User: The target is the transcriptional activator HlyU: MSFWKTLFGGKSAAHSTAAKTSPPEAYNGFTIRAAPFKADAQYQAAGFIEKEIAGVRKEHHFIRADFFASYDDAVTFSLTKARQIIDLQGDRVFD

The starting antibody Fv, with chains H: and L: each numbered sequentially, is: VH: QVQLVQSGAEVKKPGASVKVSCKAFGYTFTYDDIHWVRQAPGQGLEWVGWIFPLIGATNYAQKFQGRVTMTRDTSISTAYMELSRLRSDDTAVYYCAREDVSSIASSIWGQGTMVTVSS VL: DIQMTQSPSSVSASVGDRVTIACRASESILNSLNWYQQRPGKAPQLLIYAASRLQSGVPSRFSGSGSGTDFTLTINSLQPEDFATYYCQQVGLQPLTFGGGTKLEIK

Predicted complex (target, then binder):
């Protein structure tokens, strides 16, 4: 079951656990992190794209419906997507 | 132009295997999942699975587990789907499709490969 | 597996008509739904993703709506090139199942 289904279909906010992330990585002036989460017996790809613009920290969270048996594979995919999103959109990712 | 070009039609006997190829042009092949979808004559679309070409990670629909193998050769930007122990109800057009950068949607499709299984 | 029920299985319509196609998921998929068009003898083409977002290059007469379990594709003012088969696909949980299709025919 995807993170969104779990969040909306079964858990209260008071009992949610924070998603763990990979170590932050610099990319083209952004900071990226993978944040895959457990969905049944697999890991669903997800991540964060961050940048400070004019003194304000901007953040974009993305979730993919791509599932991996390996946490490390989900991390690799998530970081690959973060880089592609930045290459395509630049600062517009925060709009 | 971004495109996917598939290998030609195949005729196979029951019990044989088939390997369909899907060559990518116009983008960085390793970055996006390649999905495989089939369509039996006169029928709807059926998802078979995907491969992430950068690392070769795969995910298959349970129905095909044990009979399908998805691989790639990154040096020639080509994905492969092999289906073994063929039977008549495997007769279908097999498509490869590139997953979109911004969503899990198949935005670019190959032309399809007809696989016919008959005795 | 999530089952996708698509209705109607076929519809006859004229150029200029408004057509609505429904897709129902057996459990909630939030907005994780794609719509594809398939013309005879051709590969499918993406129309709509995330239930309501129009793919680049798709005419604005196509629109998608819905969330949870009930989704709709609407085609306003049908054109001759719109006579095709339409498929929904859920992408919330693997296997990424398709609806059975809706064939749109010229009346």
């Amino acid at each position: 079951m995807s993170f969104w289904k779990t969040l909306f279909g079964g858990k209260s906010a008071a009992h949610s656990t924070a998603a763990k992330t990979s170590p932050p990585e610099a990319y083209n002036g952004f900071t990226i992190r993978a944040a895959p989460f457990k969905a049944d017996a697999q890991y669903q790809a997800a991540g964060f794209i961050e940048k400070e613009i004019a003194g304000v920290r901007k953040e974009h969270h993305f979730i993919r419906a791509d599932f991996f048996a390996s946490y490390d594979d989900a991390v690799t995919f998530s970081l690959t997507k973060a880089r592609q999103i930045i290459d395509l959109q630049g600062d517009r990712v925060f709009d | 132009q971004v495109q996917l070009v598939q290998s030609g039609a195949e005729v196979k006997k029951p019990g044989a295997s088939v390997k369909v190829s899907c060559k990518a042009f116009g983008y960085t092949f390793t970055y996006d999942d390649i999905h495989w979808v089939r369509q039996a004559p006169g029928q709807g679309l059926e998802w078979v699975g995907w491969i992430f070409p950068l690392i070769g990670a795969t995910n298959y629909a349970q129905k095909f587990q044990g009979r399908v193998t998805m691989t790639r050769d990154t040096s020639i930007s080509t994905a492969y789907m092999e289906l073994s122990r063929l039977r008549s109800d495997d007769t279908a057009v097999y498509y490869c499709a590139r997953e979109d950068v911004s969503s899990i949607a198949s935005s670019i499709w190959g032309q399809g490969t007809m696989v016919t299984v008959s005795s | 597996d999530i089952q996708m029920t698509q209705s109607p299985s076929s519809v006859s319509a004229s150029v200029g008509d408004r057509v609505t196609i429904a897709c129902r998921a057996s459990e909630s998929i939030l907005n994780s739904l794609n719509w594809y068009q398939q013309r005879p003898g051709k590969a499918p083409q993406l129309l709509i993703y995330a239930a309501s977002r129009l793919q680049s290059g798709v005419p604005s007469r196509f629109s998608g709506s819905g969330s949870g379990t009930d989704f709709t594709l609407t085609i306003n003012s049908l054109q001759p090139e719109d006579f095709a088969t339409y498929y929904c696909q859920q992408v919330g949980l693997q296997p990424l199942t398709f609806g059975g299709g809706t064939k749109l025919e010229i009346k």

Advisor: All structures and changes in binding here are predictions, not measurements.

User: After H:Tyr31 to Asp, does the antibody bind more or less avidly?

Advisor: More avidly, the predictions suggest. Both residues touch target Thr80 and hydrogen-bond through their backbone to target Lys81, though Asp gives up the ring's contact with target Gln84. A small acid may suit the neighborhood of that lysine. This variant becomes the running best.

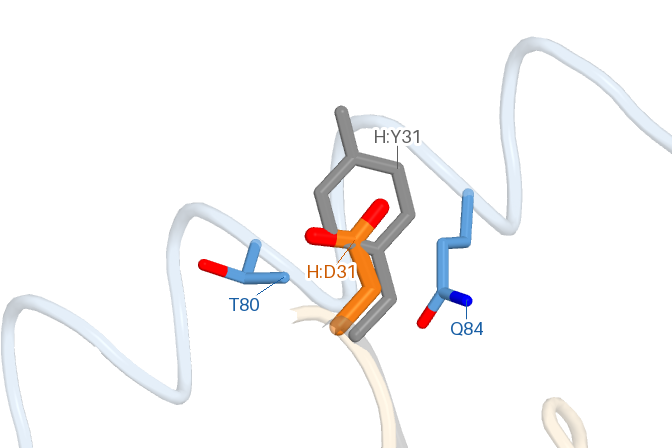
H:Tyr31 to Asp near target Thr80 and Gln84, with the old side chain gray, the new one orange and target residues blue. Dashes in these pictures mark polar contacts in a single prediction; the text goes by what most predictions agree on, which may be fewer bonds.

User: Is H:Ser102 to Gly likely to gain or lose affinity?

Advisor: It is predicted to lose a great deal. Serine only grazes target Arg64, yet with glycine no reliable binding arrangement emerges. Glycine may make the third heavy-chain loop too flexible.

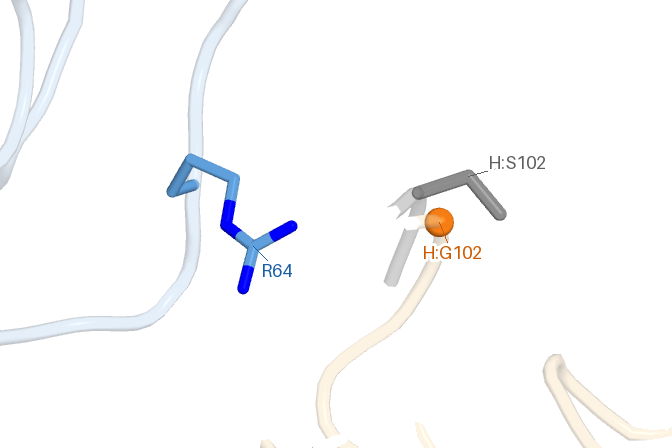
H:Ser102 to Gly near target Arg64.

User: Does H:Ala57 to Lys make this a weaker binder?

Advisor: Yes, far weaker in the model. Alanine sits against target Phe68 and Asp73, while the lysine variant cannot be placed with confidence. The space is probably too tight for a long side chain, despite the nearby acid.

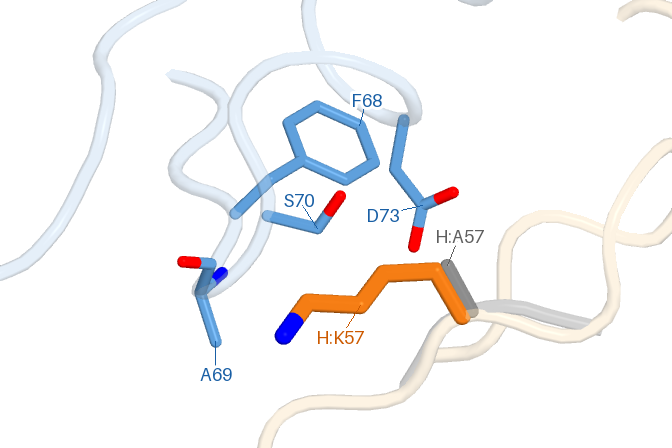
H:Ala57 to Lys, laid onto the earlier pose, with target Phe68, Ala69, Ser70 and Asp73.

User: Does H:Phe52 to Gln improve affinity?

Advisor: No, predicted affinity drops sharply. The ring nestles among target Phe68, Thr76, Phe77 and Thr80, and glutamine yields no convincing complex. A flexible polar amide is presumably a poor match for this largely nonpolar patch.

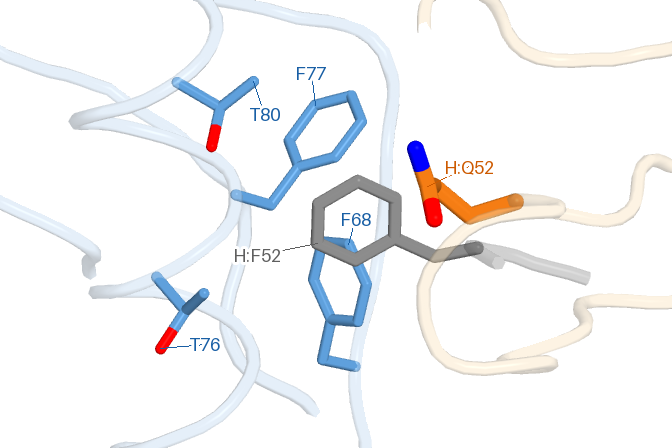
H:Phe52 to Gln with target Phe68, Thr76, Phe77 and Thr80.

User: Does binding get worse or better with H:Asp100 to Arg?

Advisor: Much worse, by prediction. The aspartate's backbone hydrogen-bonds to target Arg64, whereas the variant finds no dependable fit. The new positive charge may repel that arginine or disturb the loop's shape.

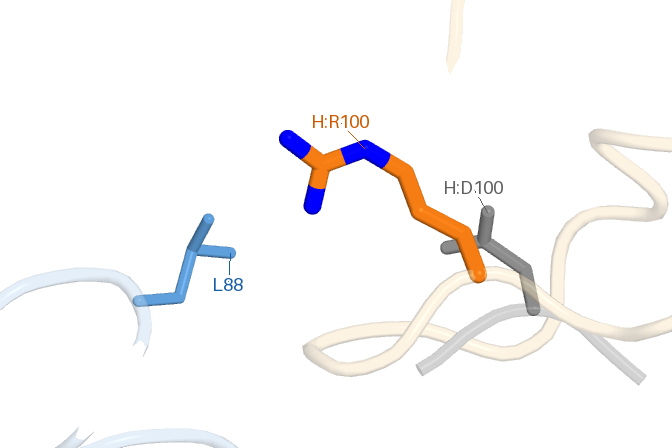
H:Asp100 to Arg near target Leu88.

User: After H:Asp31 to Trp, is binding more or less avid?

Advisor: Far less avid, as modelled. Tryptophan keeps the contacts with target Thr80 and Lys81 and adds Gln84, but H:Ala57 parts from target Asp73 and L:Ser32 from target Trp4. Its bulk may unsettle the fit elsewhere.

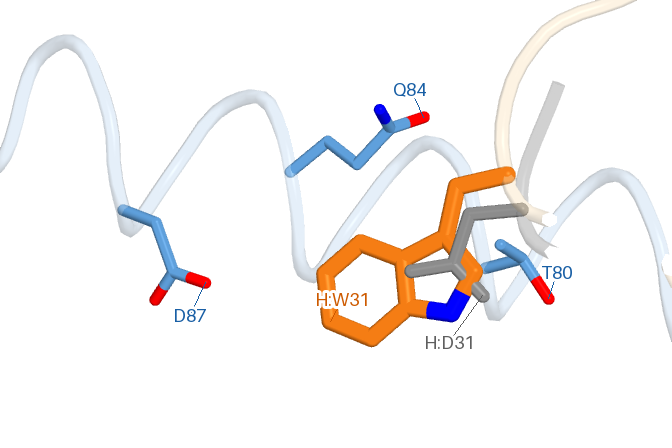
H:Asp31 to Trp with target Thr80, Gln84 and Asp87.

User: Assess whether H:Asp33 to Asn is likely to gain or lose affinity.

Advisor: It is expected to gain affinity. Aspartate puts a negative charge close to target Asp66. Asparagine hydrogen-bonds to that residue instead and still touches target Phe77. Trading repulsion for a bond apparently outweighs the loss of the L:Ser32 contact with target Trp4. The substitution joins H:Asp31 in the running best.

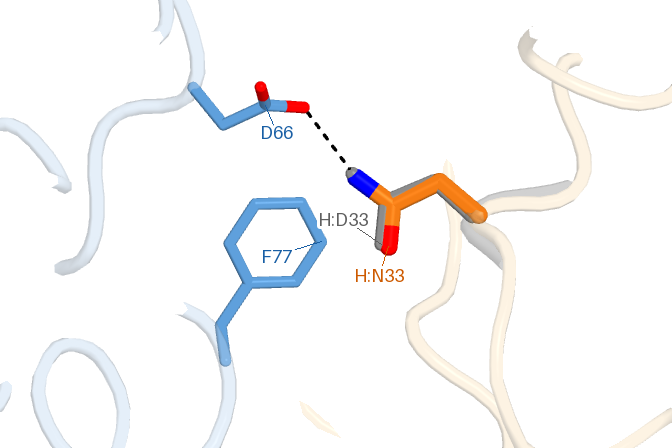
H:Asp33 to Asn with target Asp66 and Phe77.

User: Is the antibody a weaker binder with H:Phe52 to Asp?

Advisor: Yes, it is predicted to be much weaker. Phenylalanine rests on target Phe68, Thr76 and Phe77, and with aspartate the docking becomes uncertain. As with glutamine, the patch seems to need a nonpolar partner.

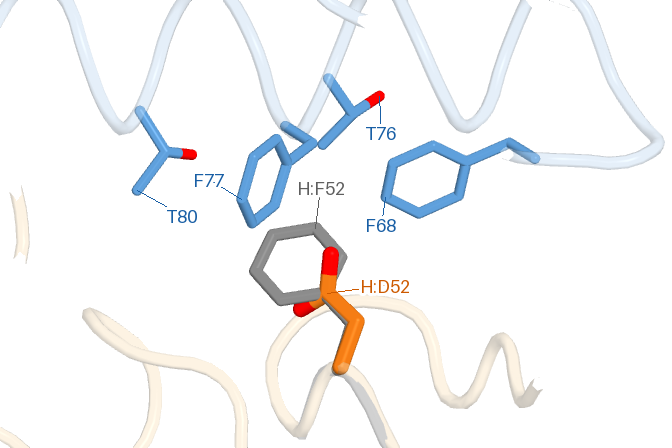
H:Phe52 to Asp, laid onto the earlier pose, with target Phe68, Thr76, Phe77 and Thr80.

User: Tell me whether H:Asp31 to Gln improves affinity.

Advisor: No, computed affinity is about steady. Glutamine retains the contacts with target Thr80 and Lys81, and both touches and hydrogen-bonds to target Gln84, without evident benefit. This position seems to prefer modest polar side chains to large rings. The running best keeps aspartate.

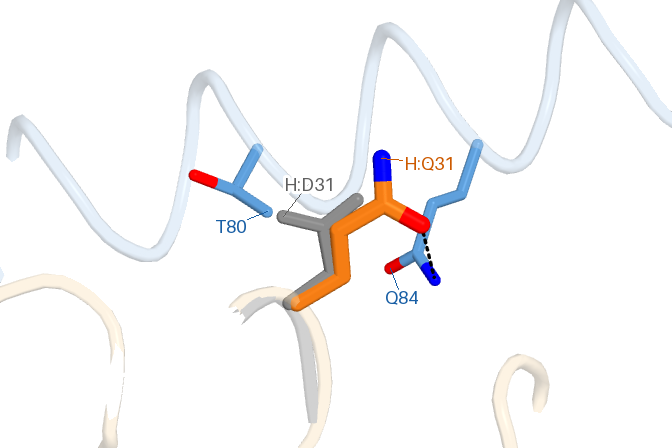
H:Asp31 to Gln with target Thr80 and Gln84, the old binder laid onto the new pose.

User: With H:Asp100 to Pro, does binding get worse or better?

Advisor: Far worse, the model indicates. Proline keeps the backbone hydrogen bond to target Arg64, but neighboring H:Val101 loses its own. H:Ile104 also leaves target Ala65, and H:Phe52 leaves target Phe68. The rigid ring probably distorts the loop.

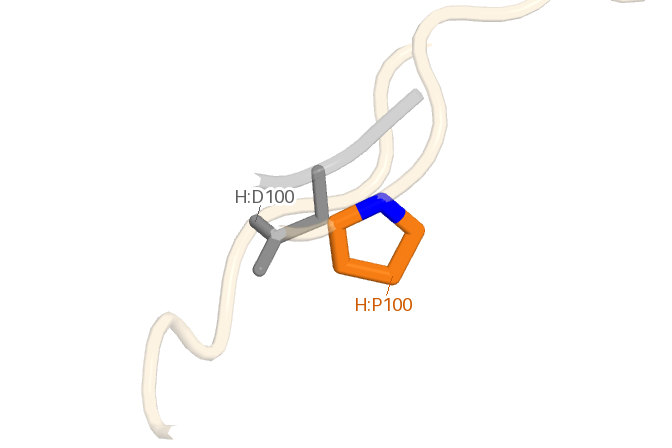
H:Asp100 to Pro, with no target residue close enough to draw.

User: After H:Asp32 to Tyr, does the antibody bind more or less avidly?

Advisor: Apparently neither; predicted binding looks unchanged. A salt bridge to target Lys81 and a hydrogen bond to target Gln84 give way to packing against that glutamine, which may roughly compensate. The substitution is not carried forward.

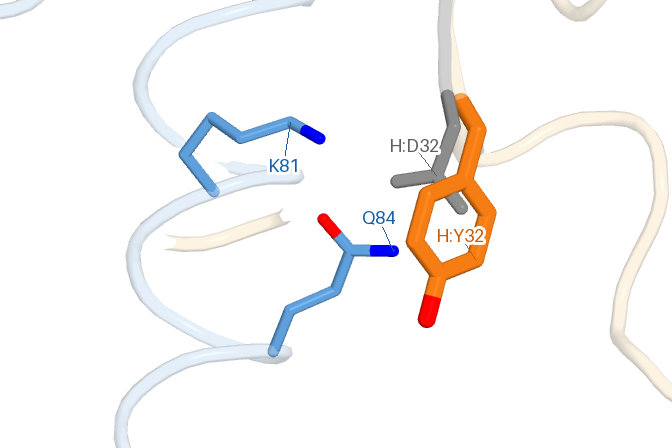
H:Asp32 to Tyr with target Lys81 and Gln84.

User: Is affinity likely to rise or fall with H:Trp50 to Leu?

Advisor: It is expected to fall steeply. Tryptophan spans Phe67 and Phe68 in a target loop, while leucine makes no lasting contact with the target. Being nonpolar is apparently not enough without the reach of the broad ring.

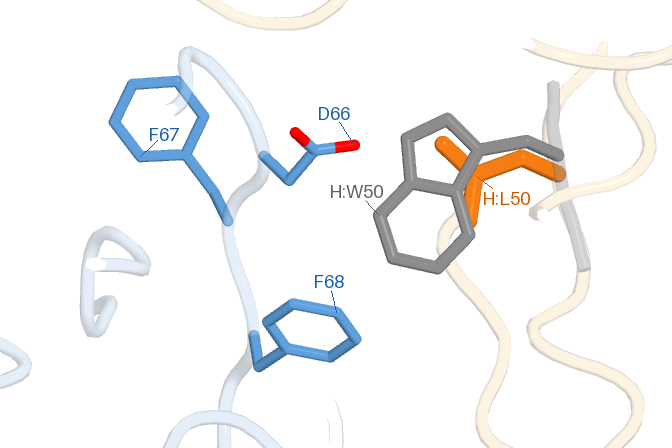
H:Trp50 to Leu with target Asp66, Phe67 and Phe68.

User: With H:Asn33 now in place, does H:Ala57 to Lys weaken binding?

Advisor: Yes, modelled binding is far weaker. Lysine loses alanine's contacts with target Phe68 and Asp73 and finds no stable replacement. The antibody shifts, separating H:Phe52 from target Phe68 and H:Ile55 from target Thr76, which again suggests crowding.

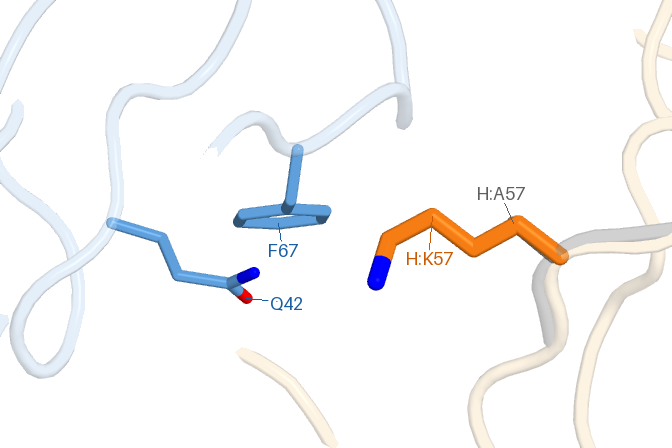
H:Ala57 to Lys with target Gln42 and Phe67, the old binder laid onto the new pose.

User: Does H:Ser102 to Ile improve affinity?

Advisor: Yes, predicted affinity improves. Where serine merely brushes target Arg64, isoleucine lies against Leu88 and Gln89 on the target helix. H:Trp50 also gains contact with target Asp66, H:Ile104 meets target Arg64, and L:Gln94 hydrogen-bonds to the backbone of target Ala65. The branched side chain plausibly adds nonpolar packing and steadies the loop as glycine cannot. It enters the running best.

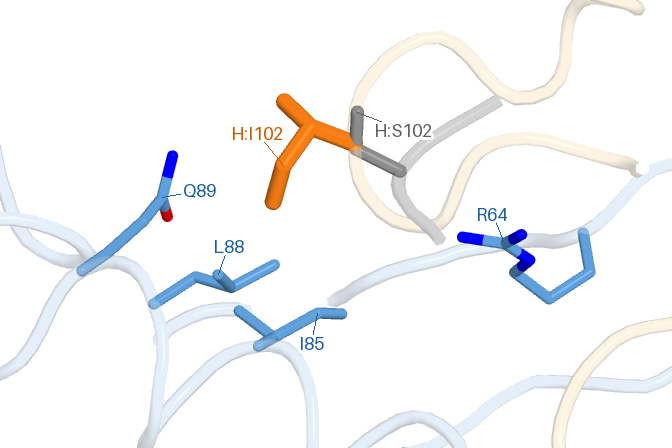
H:Ser102 to Ile with target Arg64, Ile85, Leu88 and Gln89.

User: Does binding get worse or better with H:Glu99 to Lys?

Advisor: Much worse, as computed. Glutamate forms a salt bridge with target Arg64, despite lying near target Asp66. Lysine only skims those two and Ala65. The antibody repositions: L:Leu93 moves from target Phe67 to Asp40, L:Gln94 switches its hydrogen bond from target Ala65 to Gln42, and H:Trp50 loses target Asp66. The salt bridge seems to matter more than the repulsion between the acids.

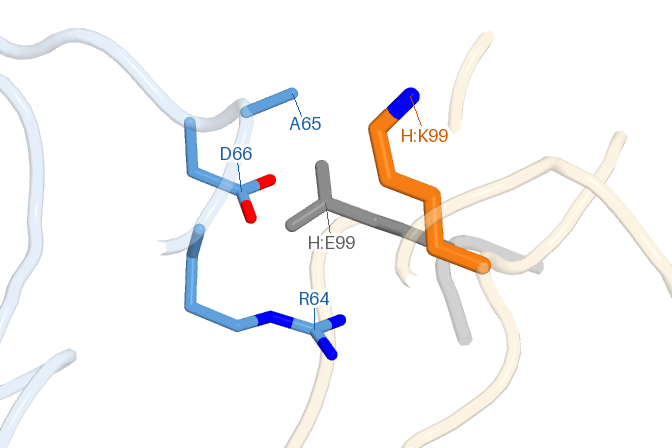
H:Glu99 to Lys with target Arg64, Ala65 and Asp66, the old binder laid onto the new pose.

User: After H:Ala57 to Leu, is binding more or less avid?

Advisor: Far less avid, by prediction. Leucine still touches target Phe68 and Asp73, and H:Asp31 picks up target Gln84. However, H:Trp50 loses target Asp66 and Phe67, and H:Phe52 loses target Phe68. Since both leucine and lysine fare badly, size is the likely problem.

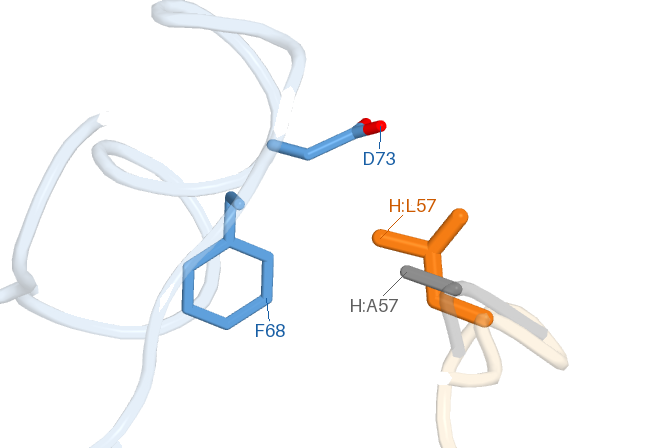
H:Ala57 to Leu with target Phe68 and Asp73.

User: Which variant is best overall?

Advisor: The one combining H:Tyr31 to Asp, H:Asp33 to Asn and H:Ser102 to Ile. It is predicted to bind far better than the starting antibody, with a confidently modelled interface.

Its sequence is: VH: QVQLVQSGAEVKKPGASVKVSCKAFGYTFTDDNIHWVRQAPGQGLEWVGWIFPLIGATNYAQKFQGRVTMTRDTSISTAYMELSRLRSDDTAVYYCAREDVISIASSIWGQGTMVTVSS VL: DIQMTQSPSSVSASVGDRVTIACRASESILNSLNWYQQRPGKAPQLLIYAASRLQSGVPSRFSGSGSGTDFTLTINSLQPEDFATYYCQQVGLQPLTFGGGTKLEIK

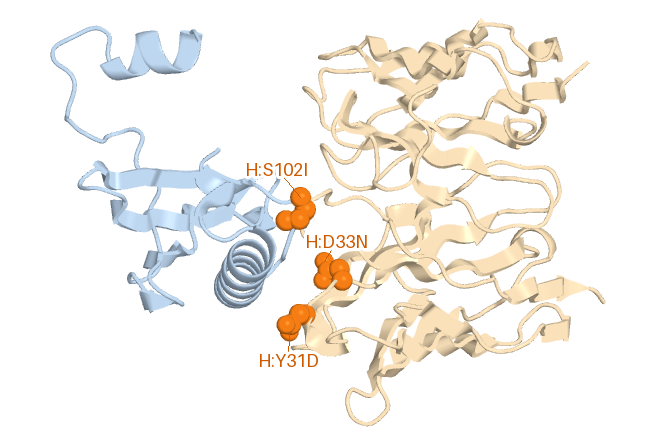
The whole final complex, with the target pale blue, the binder pale orange and side chains that differ from the start as orange spheres.

User: What does this target want from a binder?

Advisor: The predictions favor aromatic rings at H:Trp50 and H:Phe52 over the patch formed by target Phe67, Phe68 and Phe77, with a small H:Ala57 alongside. They favor holding target Arg64 with an acid at H:Glu99 and the backbones of H:Asp100 and H:Val101, while neutral H:Asn33 hydrogen-bonds to target Asp66. Along the target helix, they prefer branched, nonpolar H:Ile102 and either aspartate or glutamine at H:31, while H:32 accepts aspartate or tyrosine.

They argue against large rings at H:31, an acid at H:33, leucine at H:50, polar replacements at H:52, bulk at H:57, positive charges at H:99 or H:100, proline at H:100 and glycine at H:102.